Client: The target is a DUF4844 domain-containing protein from Spirosoma, possibly just one domain of it: MNKPKLTPEAQLARLTFYRNHEKFPNPDWENRELPVPDEPQREKMNKAVNDFIDFLIVLIERGDTEPEEFKENIQAYVDNWDVLHYDTDEIDFIIDVECAVMRVVGVDCSELAL

The starting binder is a nanobody, numbered sequentially along its chain: QVQLQESGGGLVQAGDSLRLSCTTSGSDFSILPSGWFRQAPGEEREFGASIASNGSTNYADSVKGRFTISRDNAKNTVYLQMNSLKAEDTAVYYCAAYVRPDTPGARNKLYWGQGTQVTVSS

This is the structural model for those sequences.
Amino acid sequence: MNKPKLTPEAQLARLTFYRNHEKFPNPDWENRELPVPDEPQREKMNKAVNDFIDFLIVLIERGDTEPEEFKENIQAYVDNWDVLHYDTDEIDFIIDVECAVMRVVGVDCSELAL
Amino acid sequence: QVQLQESGGGLVQAGDSLRLSCTTSGSDFSILPSGWFRQAPGEEREFGASIASNGSTNYADSVKGRFTISRDNAKNTVYLQMNSLKAEDTAVYYCAAYVRPDTPGARNKLYWGQGTQVTVSS
């Protein structure tokens, strides 16, 4: 399912919203029957998603706005993500949020190797 | 089923070198980031070195300049060349690999080896 392409301005606004808001609320952890994260863990996970968001913002500001180009750049980013610093639950949560963020730029996670 | 197996550990003298190997086996997959961690007695496991799928490397400060991570994709093997070993390098060394399954839509998964002991005597 591919959404219509948003304007660059709309993409930036939505990405900025994600960047500035809590991405790992306690209910998401409780619903998976996991301990809620402490503040350092939460900060680390938020940073991982915010780094991804910042990467997308750079692409938009450069004018690289085609979904195929976003997909290729995202795949390269994920392939080089320093994932070994996270445990399995952290990885799953981070990927879930990054998938939601990808929809802003018209990329469906099912088309990526994540 | 994916499995990681470390080898190359042992007892050496301070100043010596060792090369650890980590071979990944299993059915159809691609290996993304791989790395080495270590755990000394009574301590938490700590990051040592990593290599991304594009070959970019990262090292803990305590091992920079002495350890080198590398990969042989044809053998699904990641190496840790450890030079100028010190007593404080004594630990169980674990490899980790982030593995992409061949199945579209399947999530990548992080696997760990069982560990190999490195002991450096003074």
């Amino acid at each position: 399912m591919n959404k219509p392409k948003l304007t660059p301005e709309a993409q930036l606004a939505r990405l900025t919203f994600y960047r500035n808001h809590e991405k790992f609320p306690n209910p998401d952890w409780e619903n998976r029957e996991l301990p809620v994260p402490d503040e350092p863990q939460r900060e680390k996970m938020n940073k991982a998603v915010n780094d991804f968001i910042d990467f997308l913002i750079v692409l938009i500001e450069r004018g690289d706005t085609e979904p195929e180009e976003f997909k290729e750049n995202i795949q390269a980013y994920v392939d080089n993500w320093d994932v070994l610093h996270y445990d399995t639950d952290e990885i799953d949560f981070i990927i879930d949020v990054e998938c939601a963020v990808m929809r802003v730029v018209g990329v469906d996670c099912s088309e990526l190797a994540l | 089923q994916v499995q990681l197996q470390e080898s190359g550990g042992g007892l050496v003298q301070a100043g010596d070198s060792l090369r650890l190997s980590c071979t990944t086996s299993g059915s159809d997959f691609s290996i993304l980031p791989s790395g080495w961690f270590r755990q000394a007695p009574g301590e938490e496991r700590e990051f040592g070195a990593s290599i991304a799928s594009n070959g970019s490397t990262n090292y803990a400060d305590s091992v920079k300049g002495r350890f080198t991570i590398s990969r042989d994709n044809a053998k699904n093997t990641v190496y840790l060349q450890m030079n100028s070993l010190k007593a404080e390098d004594t630990a169980v060394y674990y490899c980790a690999a982030y593995v992409r399954p061949d199945t579209p839509g399947a999530r990548n998964k992080l696997y760990w080896g069982q560990g190999t002991q490195v002991t450096v005597s003074s």

Where do they meet?

Consultant: The site combines target helix residues, including Asp79, Asn80, Ile91, Asp92 and Asp96, with loop residues Asp82 to Tyr86, Ala113 and Leu114. It offers both acidic and hydrophobic side chains, and all three nanobody CDR loops reach it, along with framework Phe37 and Phe47. All structures and outcomes here are computed, not measured. Each variant is compared with the reference, the best design so far.

Client: What does glutamine in place of the binder's Tyr98 do?

Consultant: It is predicted to weaken binding. In CDR3, Tyr98 rests against the target's Val83 and Ile91, and the variant has no reliable pose. A smaller, polar amide probably covers those hydrophobic residues less well than a ring.

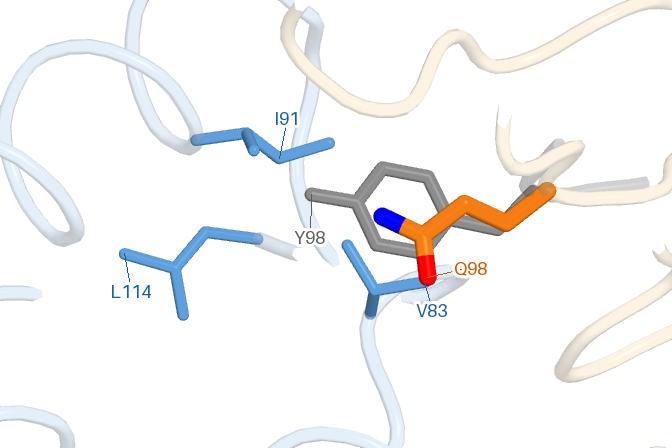
Glutamine in place of Tyr98 near target Val83, Ile91 and Leu114, with the old side chain gray, the new one orange and the target blue. Throughout, dashed lines are the polar contacts of just the one model drawn; a bond that most other predictions lack is treated as absent in the text.

Client: And isoleucine in place of Pro33, with threonine in place of Asn58?

Consultant: Predicted affinity is higher, so this becomes the reference. In CDR1, Pro33 lies against the target's Val83, whereas Ile33 meets Asp82 and Leu84. In CDR2, Thr58 gives up asparagine's hydrogen bond to target Asp82 and only grazes Asp82 and His85. Better hydrophobic packing may outweigh that loss, but neither substitution can be credited alone.

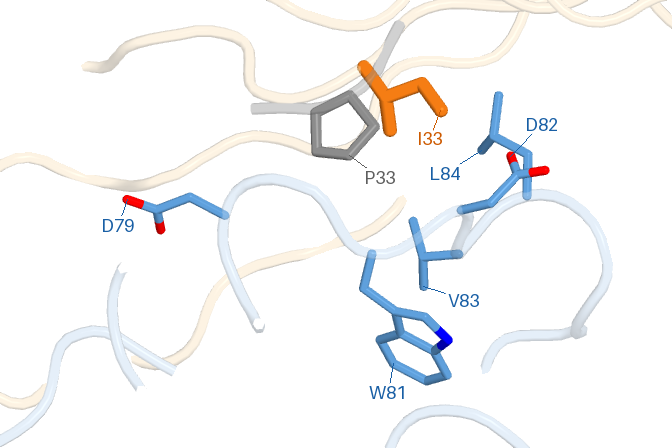
Isoleucine in place of Pro33, with target Asp82, Val83 and Leu84.

Client: How about asparagine in place of Leu32 and glutamate in place of Ser34?

Consultant: The pair is predicted to impair binding severely, leaving no dependable pose. In the reference, these CDR1 residues just brush the target's Asp79 and Leu84, respectively. Losing a hydrophobic side chain could hurt, as could bringing negative charge to an acidic site.

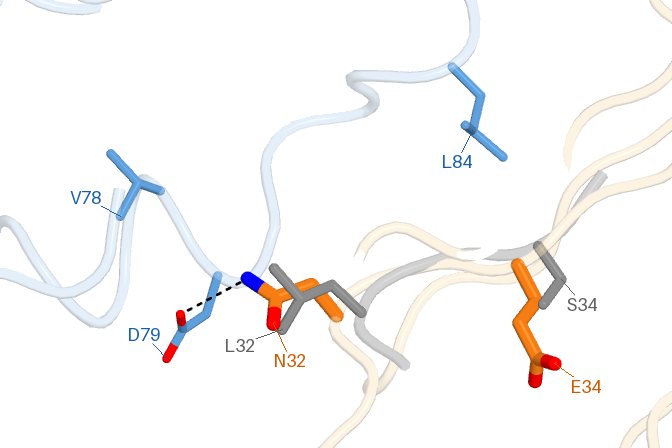
Asparagine in place of Leu32 and glutamate in place of Ser34, with target Val78, Asp79 and Leu84.

Client: Suppose we have methionine in place of Leu32 and isoleucine in place of Leu110?

Consultant: That variant is predicted to bind far more weakly, and its placement is uncertain. Leu110, in CDR3, lightly touches the target's Leu84, Tyr86, Thr88 and Ile91. Both substitutions stay hydrophobic, so shape may matter at one or both positions.

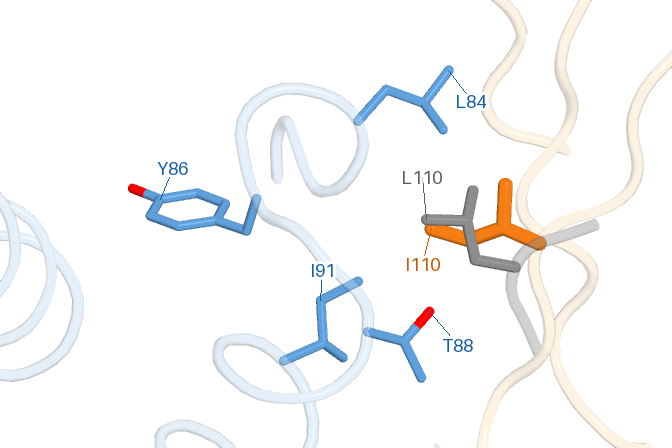
Isoleucine in place of Leu110, with target Leu84, Tyr86, Thr88 and Ile91.

Client: What about threonine in place of Leu32, alone?

Consultant: Predicted affinity is lower. Threonine skims the target's Asp79 as leucine does, and binder Arg107 even gains contact with target Ile95, so the contacts don't explain the drop. Leucine may help shape CDR1.

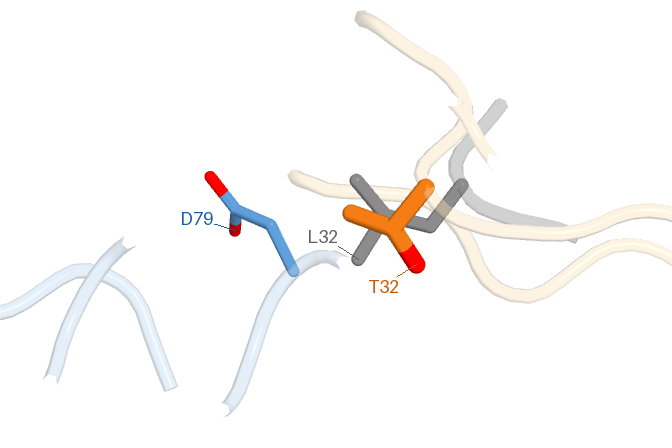
Threonine in place of Leu32, beside target Asp79.

Client: Methionine in place of Leu110?

Consultant: It is predicted to be harmless, with no clear gain, so the reference keeps leucine. Methionine trades leucine's light touches for packing against the target's Leu84. Its flexible chain can presumably adapt to the same space.

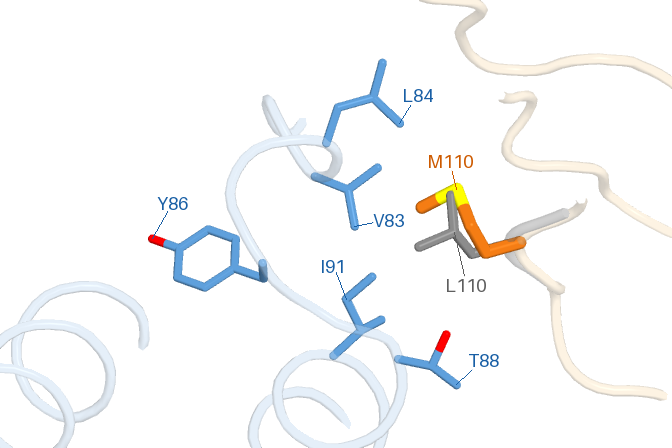
Methionine in place of Leu110, among target Val83, Leu84, Tyr86, Thr88 and Ile91.

Client: What happens with phenylalanine in place of Ser34 and tryptophan in place of Arg107?

Consultant: Together they are predicted to be very harmful, and no trustworthy pose emerges. Tryptophan cannot make the salt bridge that Arg107, in CDR3, forms with the target's Asp96. Phenylalanine also adds considerable bulk near target Leu84, so either could be responsible.

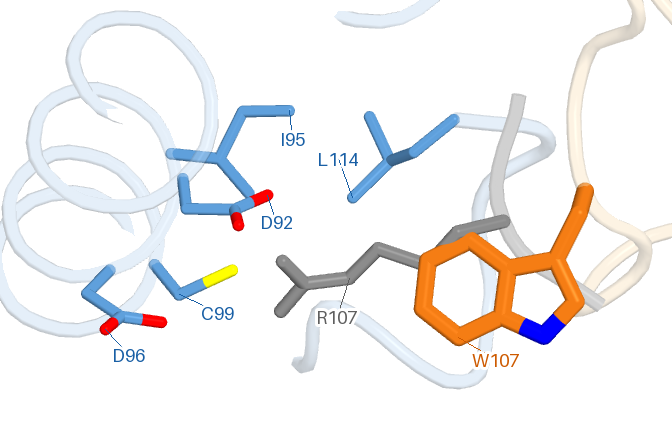
Tryptophan in place of Arg107, near target Asp92, Ile95, Asp96 and Leu114.

Client: And phenylalanine in place of Leu110?

Consultant: It is predicted to weaken binding greatly, with no settled pose. A rigid ring may not fit between the target's Leu84 and Ile91, where leucine and methionine are accommodated.

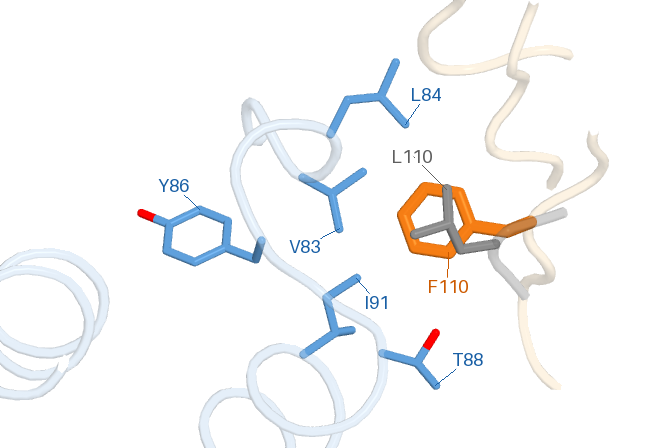
Phenylalanine in place of Leu110, among target Val83, Leu84, Tyr86, Thr88 and Ile91.

Client: How does valine in place of Arg100 fare, with glutamine in place of Arg107?

Consultant: Predicted affinity is much lower, and the pose is unreliable. In the reference, CDR3's Arg100 forms a salt bridge with the target's Asp79, lies against Ala113 and hydrogen-bonds to its backbone, while Arg107 pairs with Asp96. Neutral replacements cannot form those salt bridges, a likely cost, though their shares are unknown.

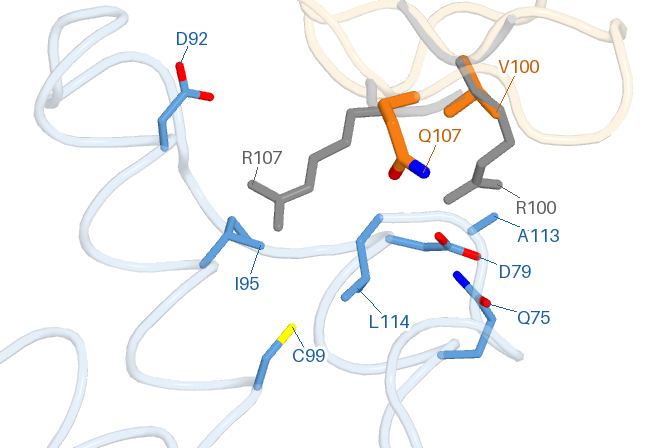
Valine in place of Arg100 and glutamine in place of Arg107, laid onto the reference pose near target Asp79, Asp92 and Ala113.

Client: Threonine in place of Asp28?

Consultant: This is predicted to improve binding, and it joins the reference. Neither residue at this CDR1 position keeps steady contact with the target, so contacts offer no explanation. Removing a negative charge might ease repulsion from the acidic site.

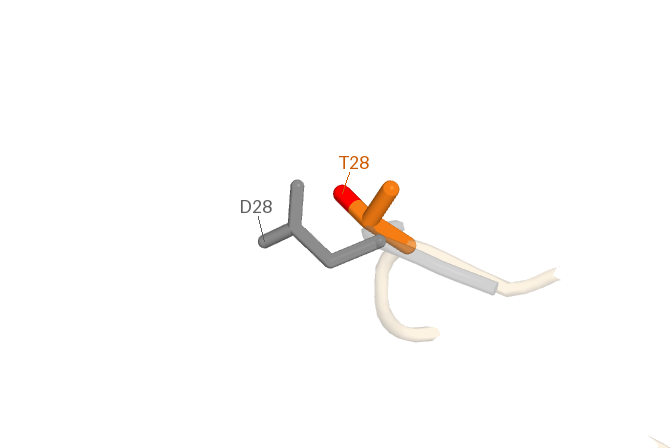
Threonine in place of Asp28, with no target residue close enough to be drawn.

Client: What does proline in place of Asn108 do?

Consultant: It is predicted to impair binding sharply. In CDR3, Asn108 grips the backbone of the target's terminal Leu114 through both main-chain and side-chain hydrogen bonds. Proline still packs there but loses those bonds, having neither a backbone NH nor a polar side chain. Binder Arg107 also loses contact with Leu114. Its new hydrogen bond to the backbone of target Asp92, and packing of binder Asn54 against target Asn80, apparently don't compensate.

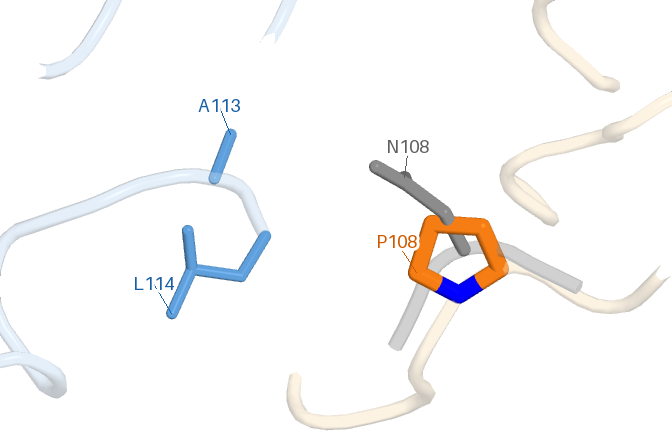
Proline in place of Asn108, beside target Ala113 and Leu114.

Client: Isoleucine in place of Ser34?

Consultant: The variant is predicted to bind much more weakly. Both residues make only glancing contact with the target's Leu84, which leaves the loss unexplained. All the replacements tried here are larger than serine, so room within the binder may be limited.

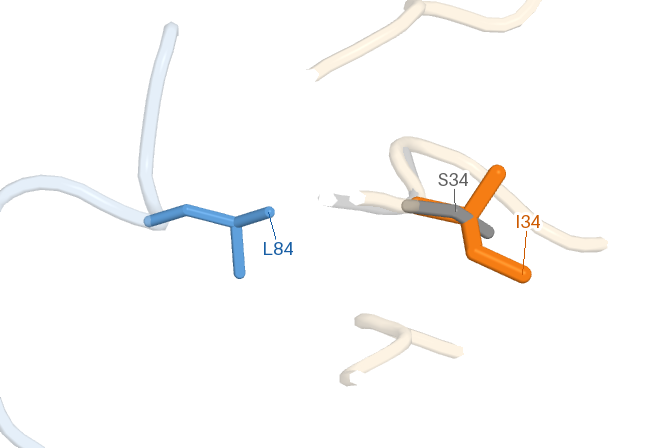
Isoleucine in place of Ser34, near target Leu84.

Client: What about threonine in place of Gly35, plus histidine in place of Arg100?

Consultant: The combination is predicted to be highly harmful and yields no convincing pose. Histidine is shorter than arginine and mostly neutral, making it a poor partner for the target's Asp79. Threonine may also crowd the spot where CDR1's Gly35 just reaches target Leu84. The effects can't be separated.

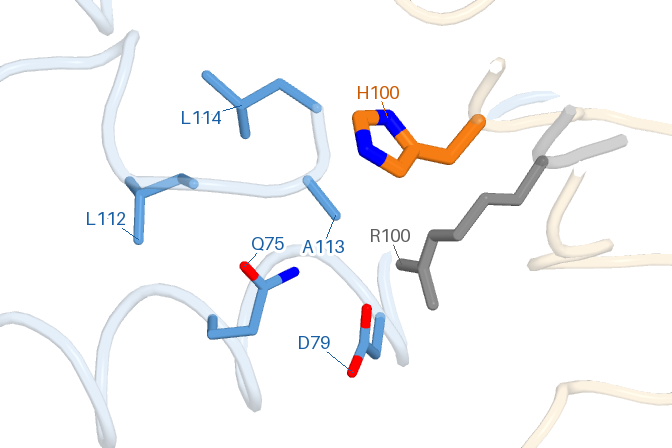
Histidine in place of Arg100, near target Gln75, Asp79, Ala113 and Leu114.

Client: And leucine in place of Ser53?

Consultant: It is predicted to strengthen binding and is carried forward. In CDR2, Ser53 has no lasting target contact in the reference, whereas leucine brushes the target's Asp79 and Asn80. Neighbouring binder Asn54 gains packing and a backbone hydrogen bond with Asn80, so the benefit may come from seating the loop better.

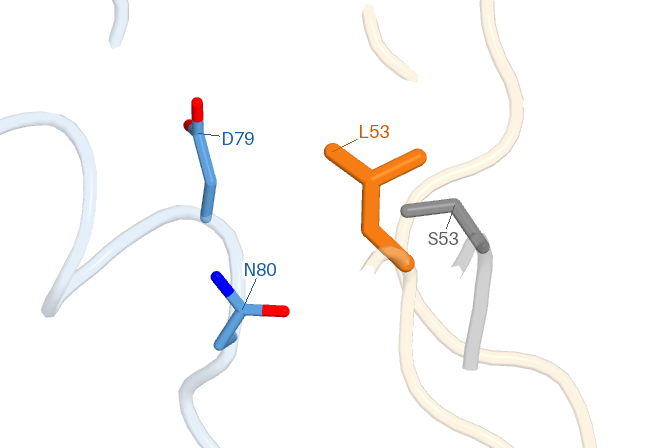
Leucine in place of Ser53, beside target Asp79 and Asn80.

Client: Alanine in place of Leu32?

Consultant: Predicted affinity falls steeply. Leu32 now packs against the target's Asp79, which alanine scarcely reaches, and a new hydrogen bond from binder Tyr98 to the backbone of target Leu114 doesn't make up the difference. Together with the threonine result, this suggests that leucine's bulk and shape matter.

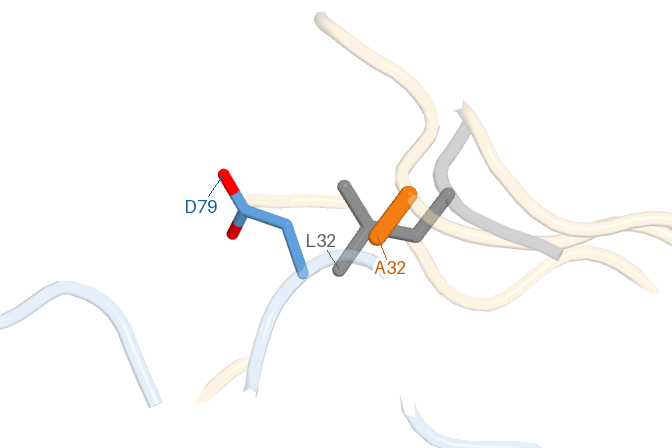
Alanine in place of Leu32, beside target Asp79.

Client: What of phenylalanine in place of Leu110, on the present reference?

Consultant: Again it is predicted to weaken binding greatly. Leucine now rests on the target's Ile91. The ring also reaches Val83 and Leu84, and binder Ser50 and Thr58 gain hydrogen bonds to target Asp82. The added contacts don't account for the loss, though the ring may strain the fit.

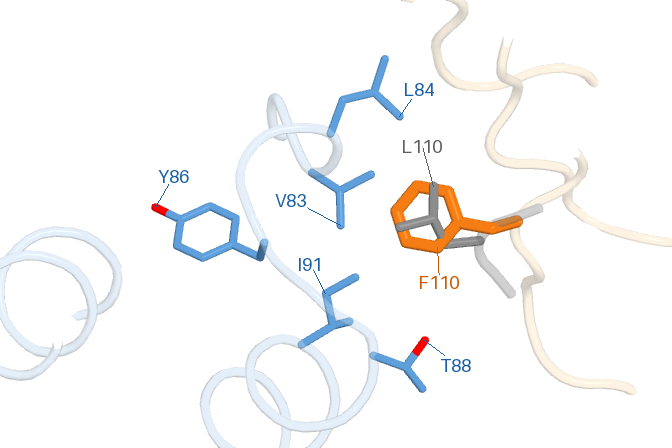
Phenylalanine in place of Leu110, with target Val83, Leu84, Tyr86, Thr88 and Ile91.

Client: And glutamine in place of Asn54, with histidine in place of Asn108?

Consultant: That pair is predicted to bind far more weakly, without a credible pose. In the reference, Asn54 hydrogen-bonds to the target's Asn80, and Asn108 to the backbone of Leu114. Both replacements can form hydrogen bonds, but their different reach may spoil the geometry at either spot.

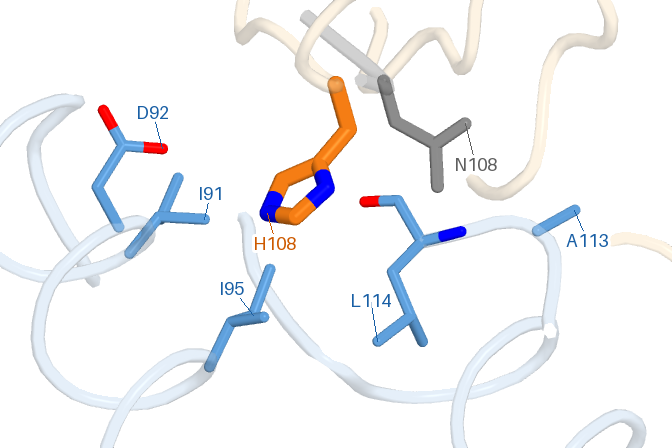
Histidine in place of Asn108, laid onto the reference pose near target Ile91, Asp92, Ile95, Ala113 and Leu114.

Client: Which design is best overall?

Consultant: The one carrying Thr28, Ile33, Leu53 and Thr58. It has a confidently modelled interface and is predicted to bind far more tightly than the start: QVQLQESGGGLVQAGDSLRLSCTTSGSTFSILISGWFRQAPGEEREFGASIALNGSTTYADSVKGRFTISRDNAKNTVYLQMNSLKAEDTAVYYCAAYVRPDTPGARNKLYWGQGTQVTVSS

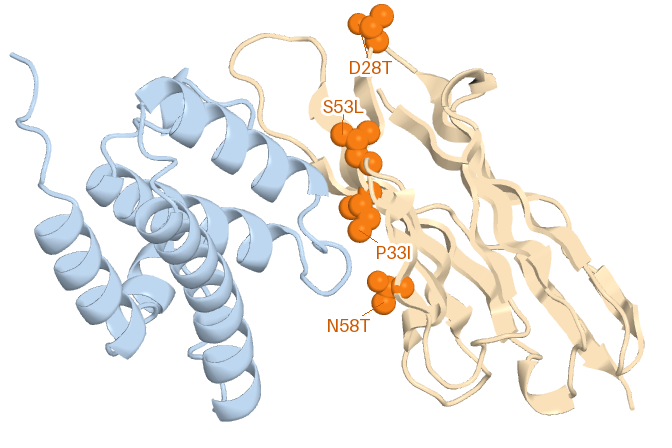
The final complex, with the target pale blue, the binder pale orange and side chains that differ from the start as orange spheres.

Client: So what does this target want from a binder?

Consultant: The predictions favor hydrophobic packing flanked by positive charge and hydrogen bonds. For packing, binder Tyr98 covers target Val83 and Ile91, Ile33 and Phe37 meet Leu84, and Phe47 meets His85. Binder position 110 suits leucine or methionine, and position 32 prefers leucine.

For charge, binder Arg100 pairs with target Asp79, and Arg107 with Asp92 and Asp96, although both were replaced only alongside other substitutions. For hydrogen bonds, binder Asn108 holds the backbone of target Leu114, and Asn54 engages Asn80, apparently helped by Leu53.

In the binder, the predictions favor threonine over aspartate at position 28, and argue against bulk at 34, smaller side chains at 32, glutamine at 98, proline at 108 and phenylalanine at 110.